# Design review of a minibinder against MsrB

The target is peptide methionine sulfoxide reductase MsrB.

Target sequence: MARSSEEWKDKVKDKLDANQMNVCFGAGTEPPFTGKYWDHHEKGHYECTVCGQNLFDSNTKYDSGSGWPSFYDVVEKSNLKLEEDLSLGMRRVEVLCSNCGSHLGHVFEDGPQPTGLRYCINSASLQFVAEDGTRDEAEGGEGQEDTTSEGGQGSGGEY

Starting binder sequence: QERELTKEEMREFFLEVYREHPEIMPKIIEKFEEGKVRSPAELFYEYMSPELREIYREFLRRRQ

Here is the predicted structure of the unmutated complex.
């Protein structure tokens, strides 16, 4: 099922906070050192906070000193979409979620071996999932506006 | 020489700059994103504009 960016925005507008919405759908960049994951070192993986697509494994995360979570590789290249970005009078390569089009950040060629790449990603675009499947509470949470239960998805073998 | 910020102070400082001085935040983002600056101390020592320095000093003053 291919949802448009507008449909995704409407689907998550009550779950994501204003900063997450601005980053994911407005191509904003969160200020350095302000997000949840720039100094985060737990083992697990990082999903697109909009659509849940798996994007990065903690094994490729490293401390770049940039103030944003940085990864030297993606779990699967087809899970990202790369576009040239000439904004700010600079040439950058924008990184997008291939499933929902969410803005994630940019990729640079100053990263460590083995790839030489640095995926510089906004925390606001990510949701961490620990090795045991536990999700931390992203801003806006994974629930909904009231106390209606959303748990019990029943897919305990989520791979 | 300005002292180094704690992690909590860094978060608060950059949120304050983002909220109250949005016109300078893009330059800050550029410096960190491109790898020209690898720490807040390097930003303050090598690339601080007079405006950013005054903002930083006022921030520290409120937290003594």
């Amino acid at each position: 099922m291919a949802r448009s960016s507008e449909e995704w925005k409407d689907k998550v507008k009550d779950k994501l906070d204003a900063n997450q919405m601005n980053v994911c759908f407005g191509a904003g960049t969160e200020p350095p050192f302000t997000g949840k994951y720039w100094d985060h070192h737990e083992k697990g993986h990082y999903e697109c906070t909009v659509c849940g697509q798996n994007l990065f494994d903690s094994n490729t995360k490293y401390d770049s000193g940039s103030g944003w979570p940085s990864f030297y590789d993606v779990v699967e290249k087809s899970n990202l979409k790369l576009e040239e970005d000439l904004s700010l009078g600079m040439r950058r390569v924008e990184v997008l979620c291939s499933n929902c089009g969410s803005h994630l950040g940019h990729v640079f060629e100053d990263g460590p071996q083995p790839t030489g790449l640095r995926y510089c990603i906004n925390s606001a675009s990510l949701q961490f999932v620990a090795e045991d499947g536990t999700r931390d509470e992203a801003e806006g949470g994974e629930g909904q506006e009231d106390t209606t239960s959303e748990g019990g998805q029943g897919s305990g073998g989520e791979y | 020489q300005e002292r180094e910020l704690t992690k909590e102070e860094m978060r608060e400082f950059f949120l304050e700059v983002y909220r109250e001085h949005p016109e300078i935040m893009p330059k800050i983002i550029e410096k960190f994103e491109e790898g020209k600056v690898r720490s807040p101390a390097e930003l303050f020592y090598e690339y601080m504009s007079p405006e950013l320095r005054e903002i930083y000093r006022e921030f520290l003053r409120r937290r003594q």

Every structure and binding outcome here is computed, and none is measured.

## 1. Ile29Asp and Glu30Asp

In binder helix 2, Ile29 rests against target Thr29 and Trp68, and Glu30 against target Met90. After these edits, the binder is predicted to hold on far more loosely than the starting design. The mutant cannot be placed reliably, so its contacts are unknown. Burying a charge beside the tryptophan is a plausible cause, though the edits are not separated.

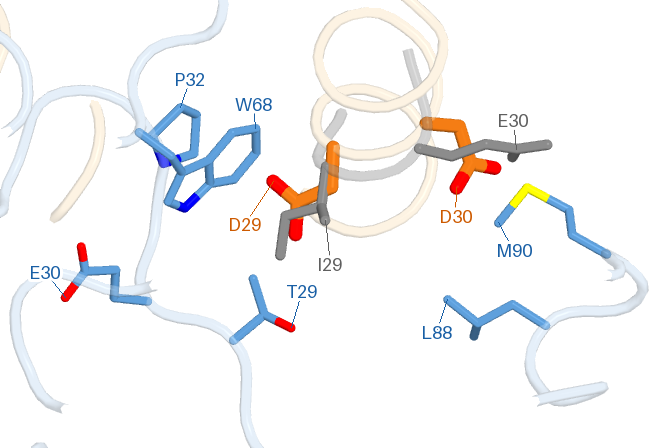
Ile29Asp and Glu30Asp, with old side chains gray, new ones orange, and target residues including Thr29, Trp68 and Met90 blue. These views use one predicted model apiece and draw its polar contacts as dashes; the discussion ignores those that don't recur across predictions.

## 2. Phe32Met and Arg38Lys

Binder Phe32, in helix 2, sits among target Pro32, Phe33, Ser66 and Trp68, while binder loop residue Arg38 hydrogen-bonds to the backbone of target Ser64. The prediction is improved binding, and both edits carry forward.

Met32 keeps the same neighbours, Lys38 has no lasting target contact, and binder Ile28 now reaches target Pro32. Flexible methionine may let the helix settle more closely, but either edit could be responsible.

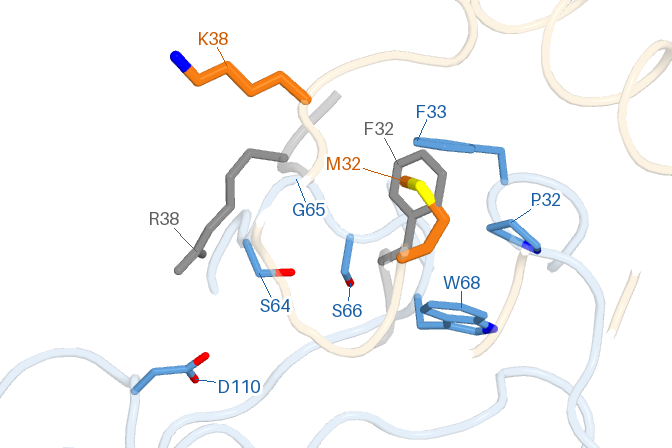
Phe32Met and Arg38Lys with target Pro32, Phe33, Ser64, Ser66 and Trp68.

## 3. Phe14Tyr, Arg19Gln and Ile29Val

In binder helix 1, Phe14 lies against target Pro32 and Phe33, and Arg19 has no regular partner. Binder Ile29 meets target Thr29 and Trp68. For predicted binding, the combination is detrimental compared with the best design so far.

Tyr14 and Val29 keep those partners and Gln19 stays free, but binder Met10 loses target Trp38. An added hydroxyl or a smaller aliphatic side chain may disturb the hydrophobic fit.

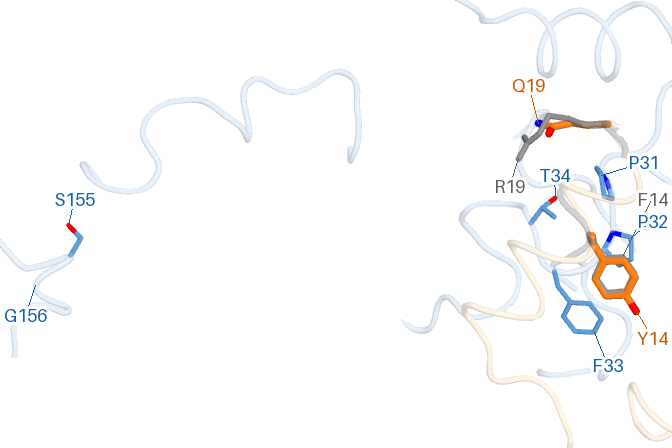
Phe14Tyr and Arg19Gln with target Pro31, Pro32, Phe33 and Thr34.

## 4. Glu33Asp and Glu34Trp

Binder Glu33, in helix 2, leans on target Trp68, forms a salt bridge with target Arg92 and makes a backbone hydrogen bond to target Arg118. Its neighbour Glu34 grazes target Asp110 and Arg118. With these edits, modelled binding goes down sharply.

Asp33 retains both polar links but trades target Trp68 for Phe108, and Trp34 reaches target Met90. The shorter acid may fit poorly, or the bulky indole may be hard to accommodate.

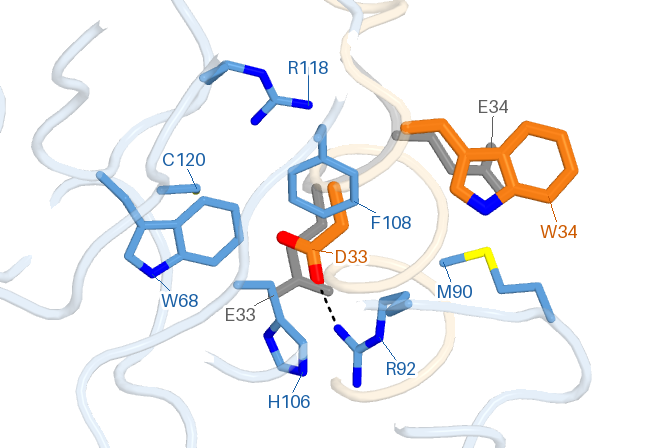
Glu33Asp and Glu34Trp with target Trp68, Met90, Arg92, Phe108 and Arg118.

## 5. Lys7Ala, Arg19Tyr and Glu34Gln

Binder Lys7, in helix 1, lies along target Trp38 and Asp39, forming a salt bridge with the latter. Binder Arg19 is outside the interface and Glu34 at its edge. Set against the best design so far, this mutant is a weaker predicted binder.

Ala7 keeps only target Trp38, Tyr19 finds no partner, and Gln34 skims target Met90, Asp110 and Arg118. The lost charge pair is the likeliest cost.

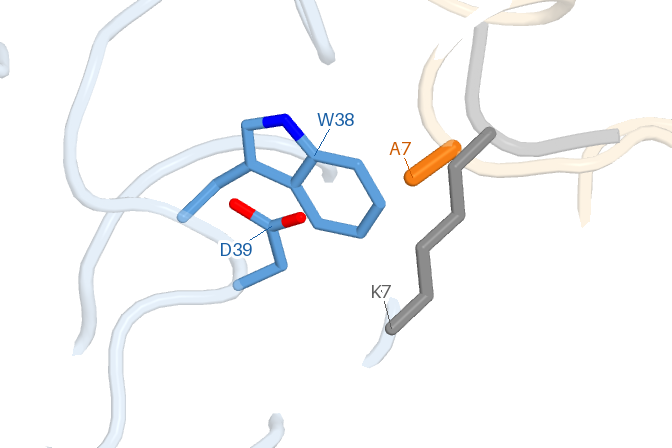
Lys7Ala with target Trp38 and Asp39.

## 6. Lys7Thr, Arg11Phe and Glu33Leu

Binder Lys7 and Glu33 pair with target Asp39 and Arg92 respectively, and Arg11 in helix 1 touches target Thr34. After these edits, the binder is expected to hold on more loosely than the best design so far.

Thr7 keeps target Trp38, Phe11 keeps target Thr34, and Leu33 meets target Trp68, Phe108 and Cys120 with its backbone bond intact. The added nonpolar contact apparently fails to offset the missing salt bridges.

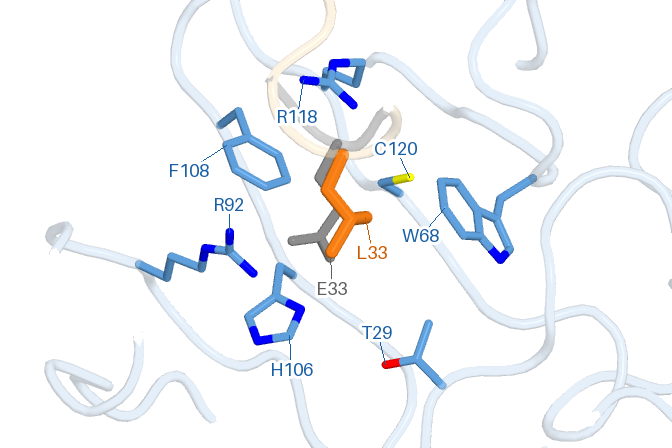
Glu33Leu with target Trp68, Arg92, Phe108 and Cys120.

## 7. Phe14Leu, Met25Ile and Glu33Tyr

Binder Phe14 covers target Pro32 and Phe33, Met25 in helix 2 meets target Pro31, and Glu33 engages target Trp68, Arg92 and Arg118. The model indicates severely impaired binding. No trustworthy arrangement emerges, so contacts cannot explain the loss or assign it to one edit.

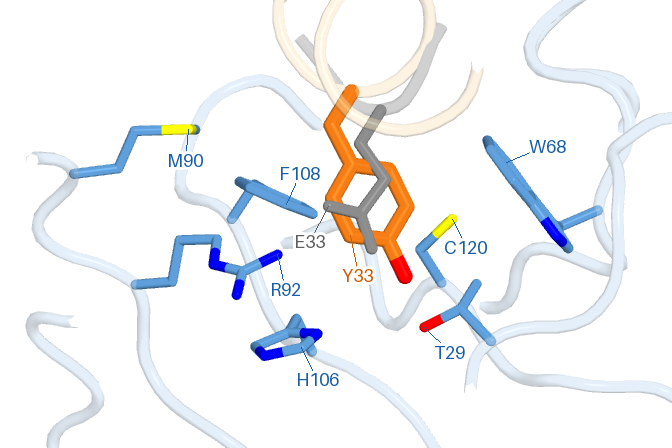
Glu33Tyr with target Trp68, Arg92, His106 and Phe108.

## 8. Met10Ile and Glu34Tyr

Binder Met10, in helix 1, spans target Phe33 and Trp38, while Glu34 only brushes the target. As far as computed binding goes, this pair is detrimental.

Ile10 reaches only target Phe33. Tyr34 gains target Met90, Arg92 and Phe108, and hydrogen-bonds to the arginine. The shorter reach of branched isoleucine may cost more than the tyrosine adds.

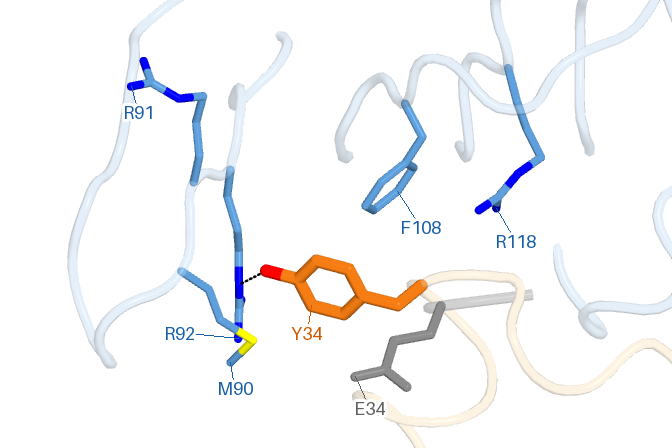
Glu34Tyr with target Met90, Arg92 and Phe108.

## 9. Tyr18Phe, Glu33Tyr and Val37Ile

Binder Tyr18, in helix 1, rests on target Pro31, Glu33 pairs with target Arg92, and loop residue Val37 grazes target Gly65. With these edits, predicted binding goes down.

Phe18 and Ile37 preserve their contacts. Tyr33 meets target Trp68, Arg92, His106, Phe108 and Cys120, hydrogen-bonds to the histidine and keeps the backbone bond. A neutral ring probably cannot make up for the salt bridge.

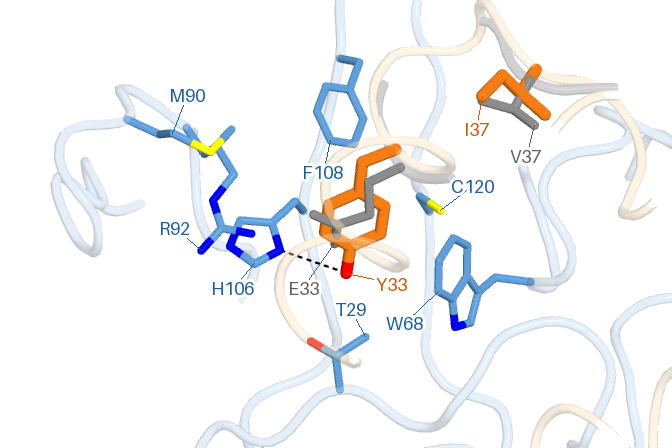
Glu33Tyr and Val37Ile with target Trp68, Arg92, His106 and Phe108.

## 10. Glu33Asp and Glu34Gln

Binder Glu33 reaches both Trp68 and Arg92 of the target, and Glu34 skims target Asp110 and Arg118. This mutant is a weaker modelled binder than the best design so far.

Gln34 behaves like the glutamate it replaces, while Asp33 again keeps its polar links and swaps target Trp68 for Phe108. This suggests that length matters at position 33 as well as charge.

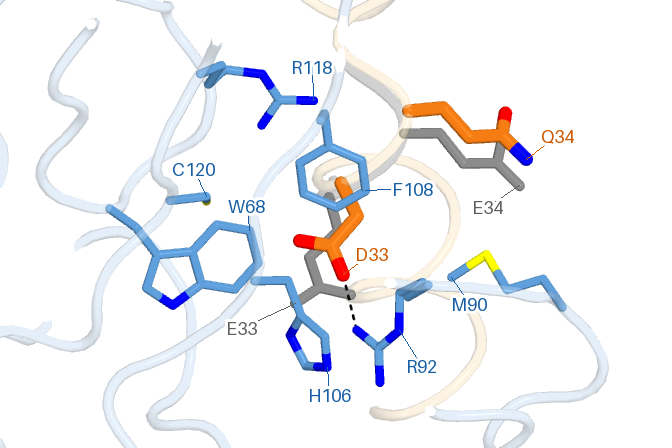
Glu33Asp and Glu34Gln with target Trp68, Arg92, Phe108 and Arg118.

## 11. Glu8Lys, Val17Phe and Tyr18Glu

All three sit in binder helix 1, and only Tyr18 consistently touches the target, at Pro31. After these edits, the binder is predicted to hold on more tightly than the best design so far, and all three carry forward.

Glu18 still meets target Pro31, and Lys8 and Phe17 remain outside the interface. The contacts do not explain the gain, which might reflect altered charge distribution or packing within the binder.

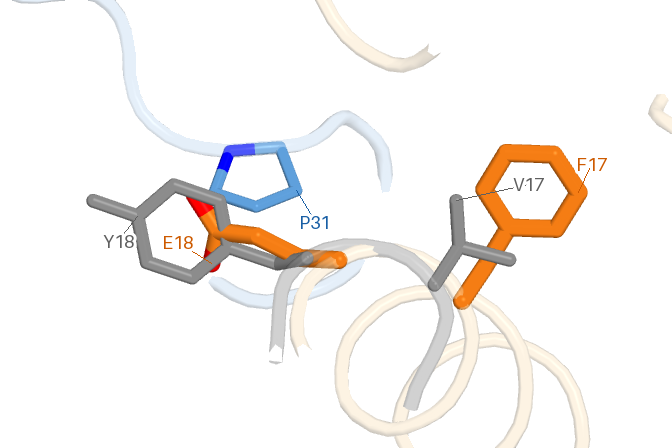
Tyr18Glu and Val17Phe with target Pro31.

## 12. Tyr45Glu and Glu46Lys

Both residues lie in binder helix 3, without persistent target contact. The prediction is impaired binding relative to the best design so far. Neither replacement engages the target, so the cause is probably indirect, perhaps a loss of aromatic support for the fold.

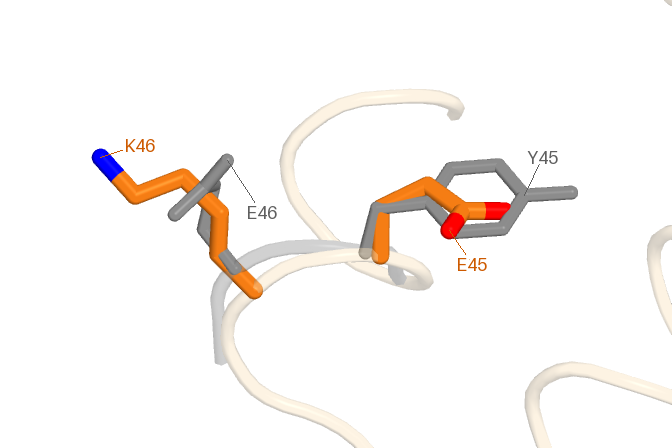
Tyr45Glu and Glu46Lys, with no target residue near enough to draw.

## 13. Glu2Leu and Ile24Leu

Binder Glu2, in the opening loop, and Ile24, in helix 2, both lie outside the interface. For predicted binding, the edits are neutral, and they are not kept. Neither leucine finds a target partner, which may explain the tolerance.

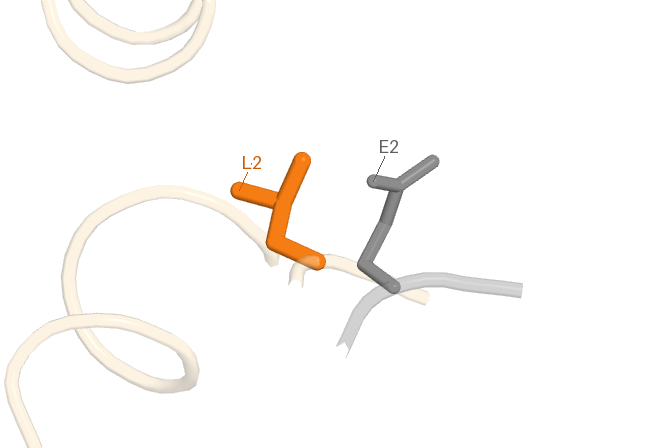
Glu2Leu, with no target residue in drawing range.

## 14. Lys27Glu and Glu46Lys

These edits reverse charges in binder helices 2 and 3, at positions lacking regular target partners. Computed binding stays about level, and neither edit is kept.

Both new residues remain free of the target, while binder Glu33 gains target Phe108. Tolerance of Glu46Lys here points to Tyr45Glu as the likelier problem in mutant 12.

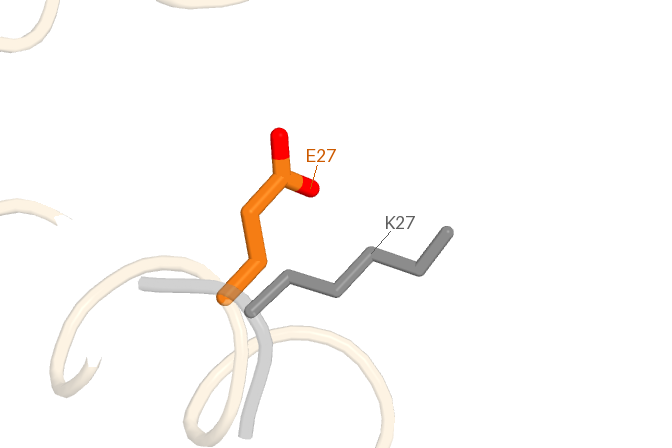
Lys27Glu, with no target residue close enough to show.

## 15. Lys7Leu and Ile29Val

Binder Lys7 now touches target Trp38 and Asp39 without a steady salt bridge, and Ile29 meets target Thr29 and Trp68. Set against the best design so far, this mutant is predicted to be a weaker binder.

Leu7 loses target Asp39, Val29 keeps its partners, the binder shifts position, and its Glu33 gains target Phe108. Either the lost charge or the smaller side chain at 29 could unsettle the fit.

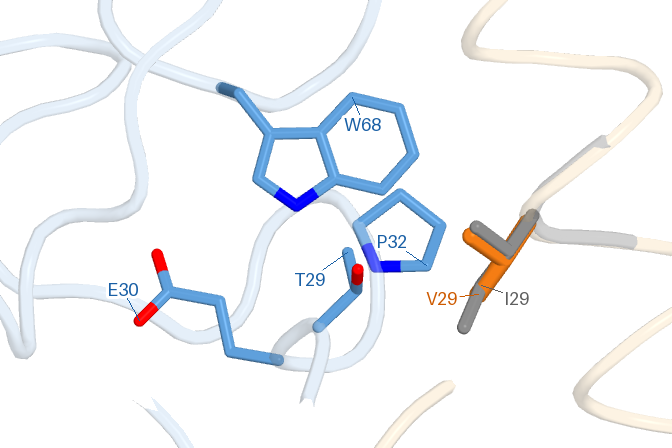
Ile29Val with target Thr29, Glu30, Pro32 and Trp68.

## 16. Phe14Tyr and Ile29Leu

Binder Phe14 sits against target Pro32 and Phe33, and Ile29 against target Thr29 and Trp68. After these edits, the binder is expected to hold on far more loosely than the best design so far.

Both replacements keep their partners, yet binder Met10, Met32 and Pro40 lose target Trp38, Ser66 and Phe33 respectively. Small changes of shape here appear to loosen packing across the interface.

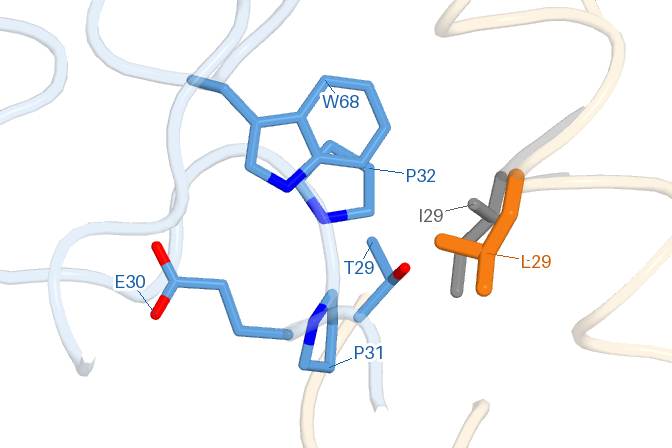
Ile29Leu with target Thr29, Pro31, Pro32 and Trp68.

## The final design and what the predictions favor

Mutant 11 is the overall best, with far better predicted binding than the start. It carries Glu8Lys, Val17Phe, Tyr18Glu, Phe32Met and Arg38Lys.

Final binder sequence: QERELTKKEMREFFLEFEREHPEIMPKIIEKMEEGKVKSPAELFYEYMSPELREIYREFLRRRQ

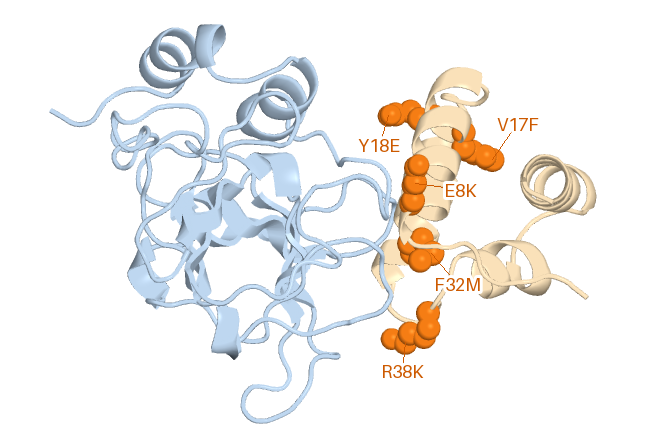
The final complex, with the target pale blue, the binder pale orange and side chains that differ from the start as orange spheres.

The predictions favor a closely fitted hydrophobic face over target Pro31, Pro32, Phe33, Trp38 and Trp68. The binder supplies flexible methionines at 10, 25 and 32, phenylalanine at 14 and isoleucine at 29, along with Pro40. Binder Arg11 and Leu15 cover target Thr34, and position 18 need not be aromatic.

They also favor long charged side chains at two binder positions: lysine at 7 beside target Asp39, and glutamate at 33, which reaches both Arg92 and Trp68 of the target.

Changes to avoid include shortening or neutralizing binder residues 7 and 33, reshaping 10, 14 or 29, and placing an acid at 45. Aromatic residues at 33 or 34 can add contacts without improving predicted binding. Because every mutant combines edits, each of these single-position preferences remains an inference.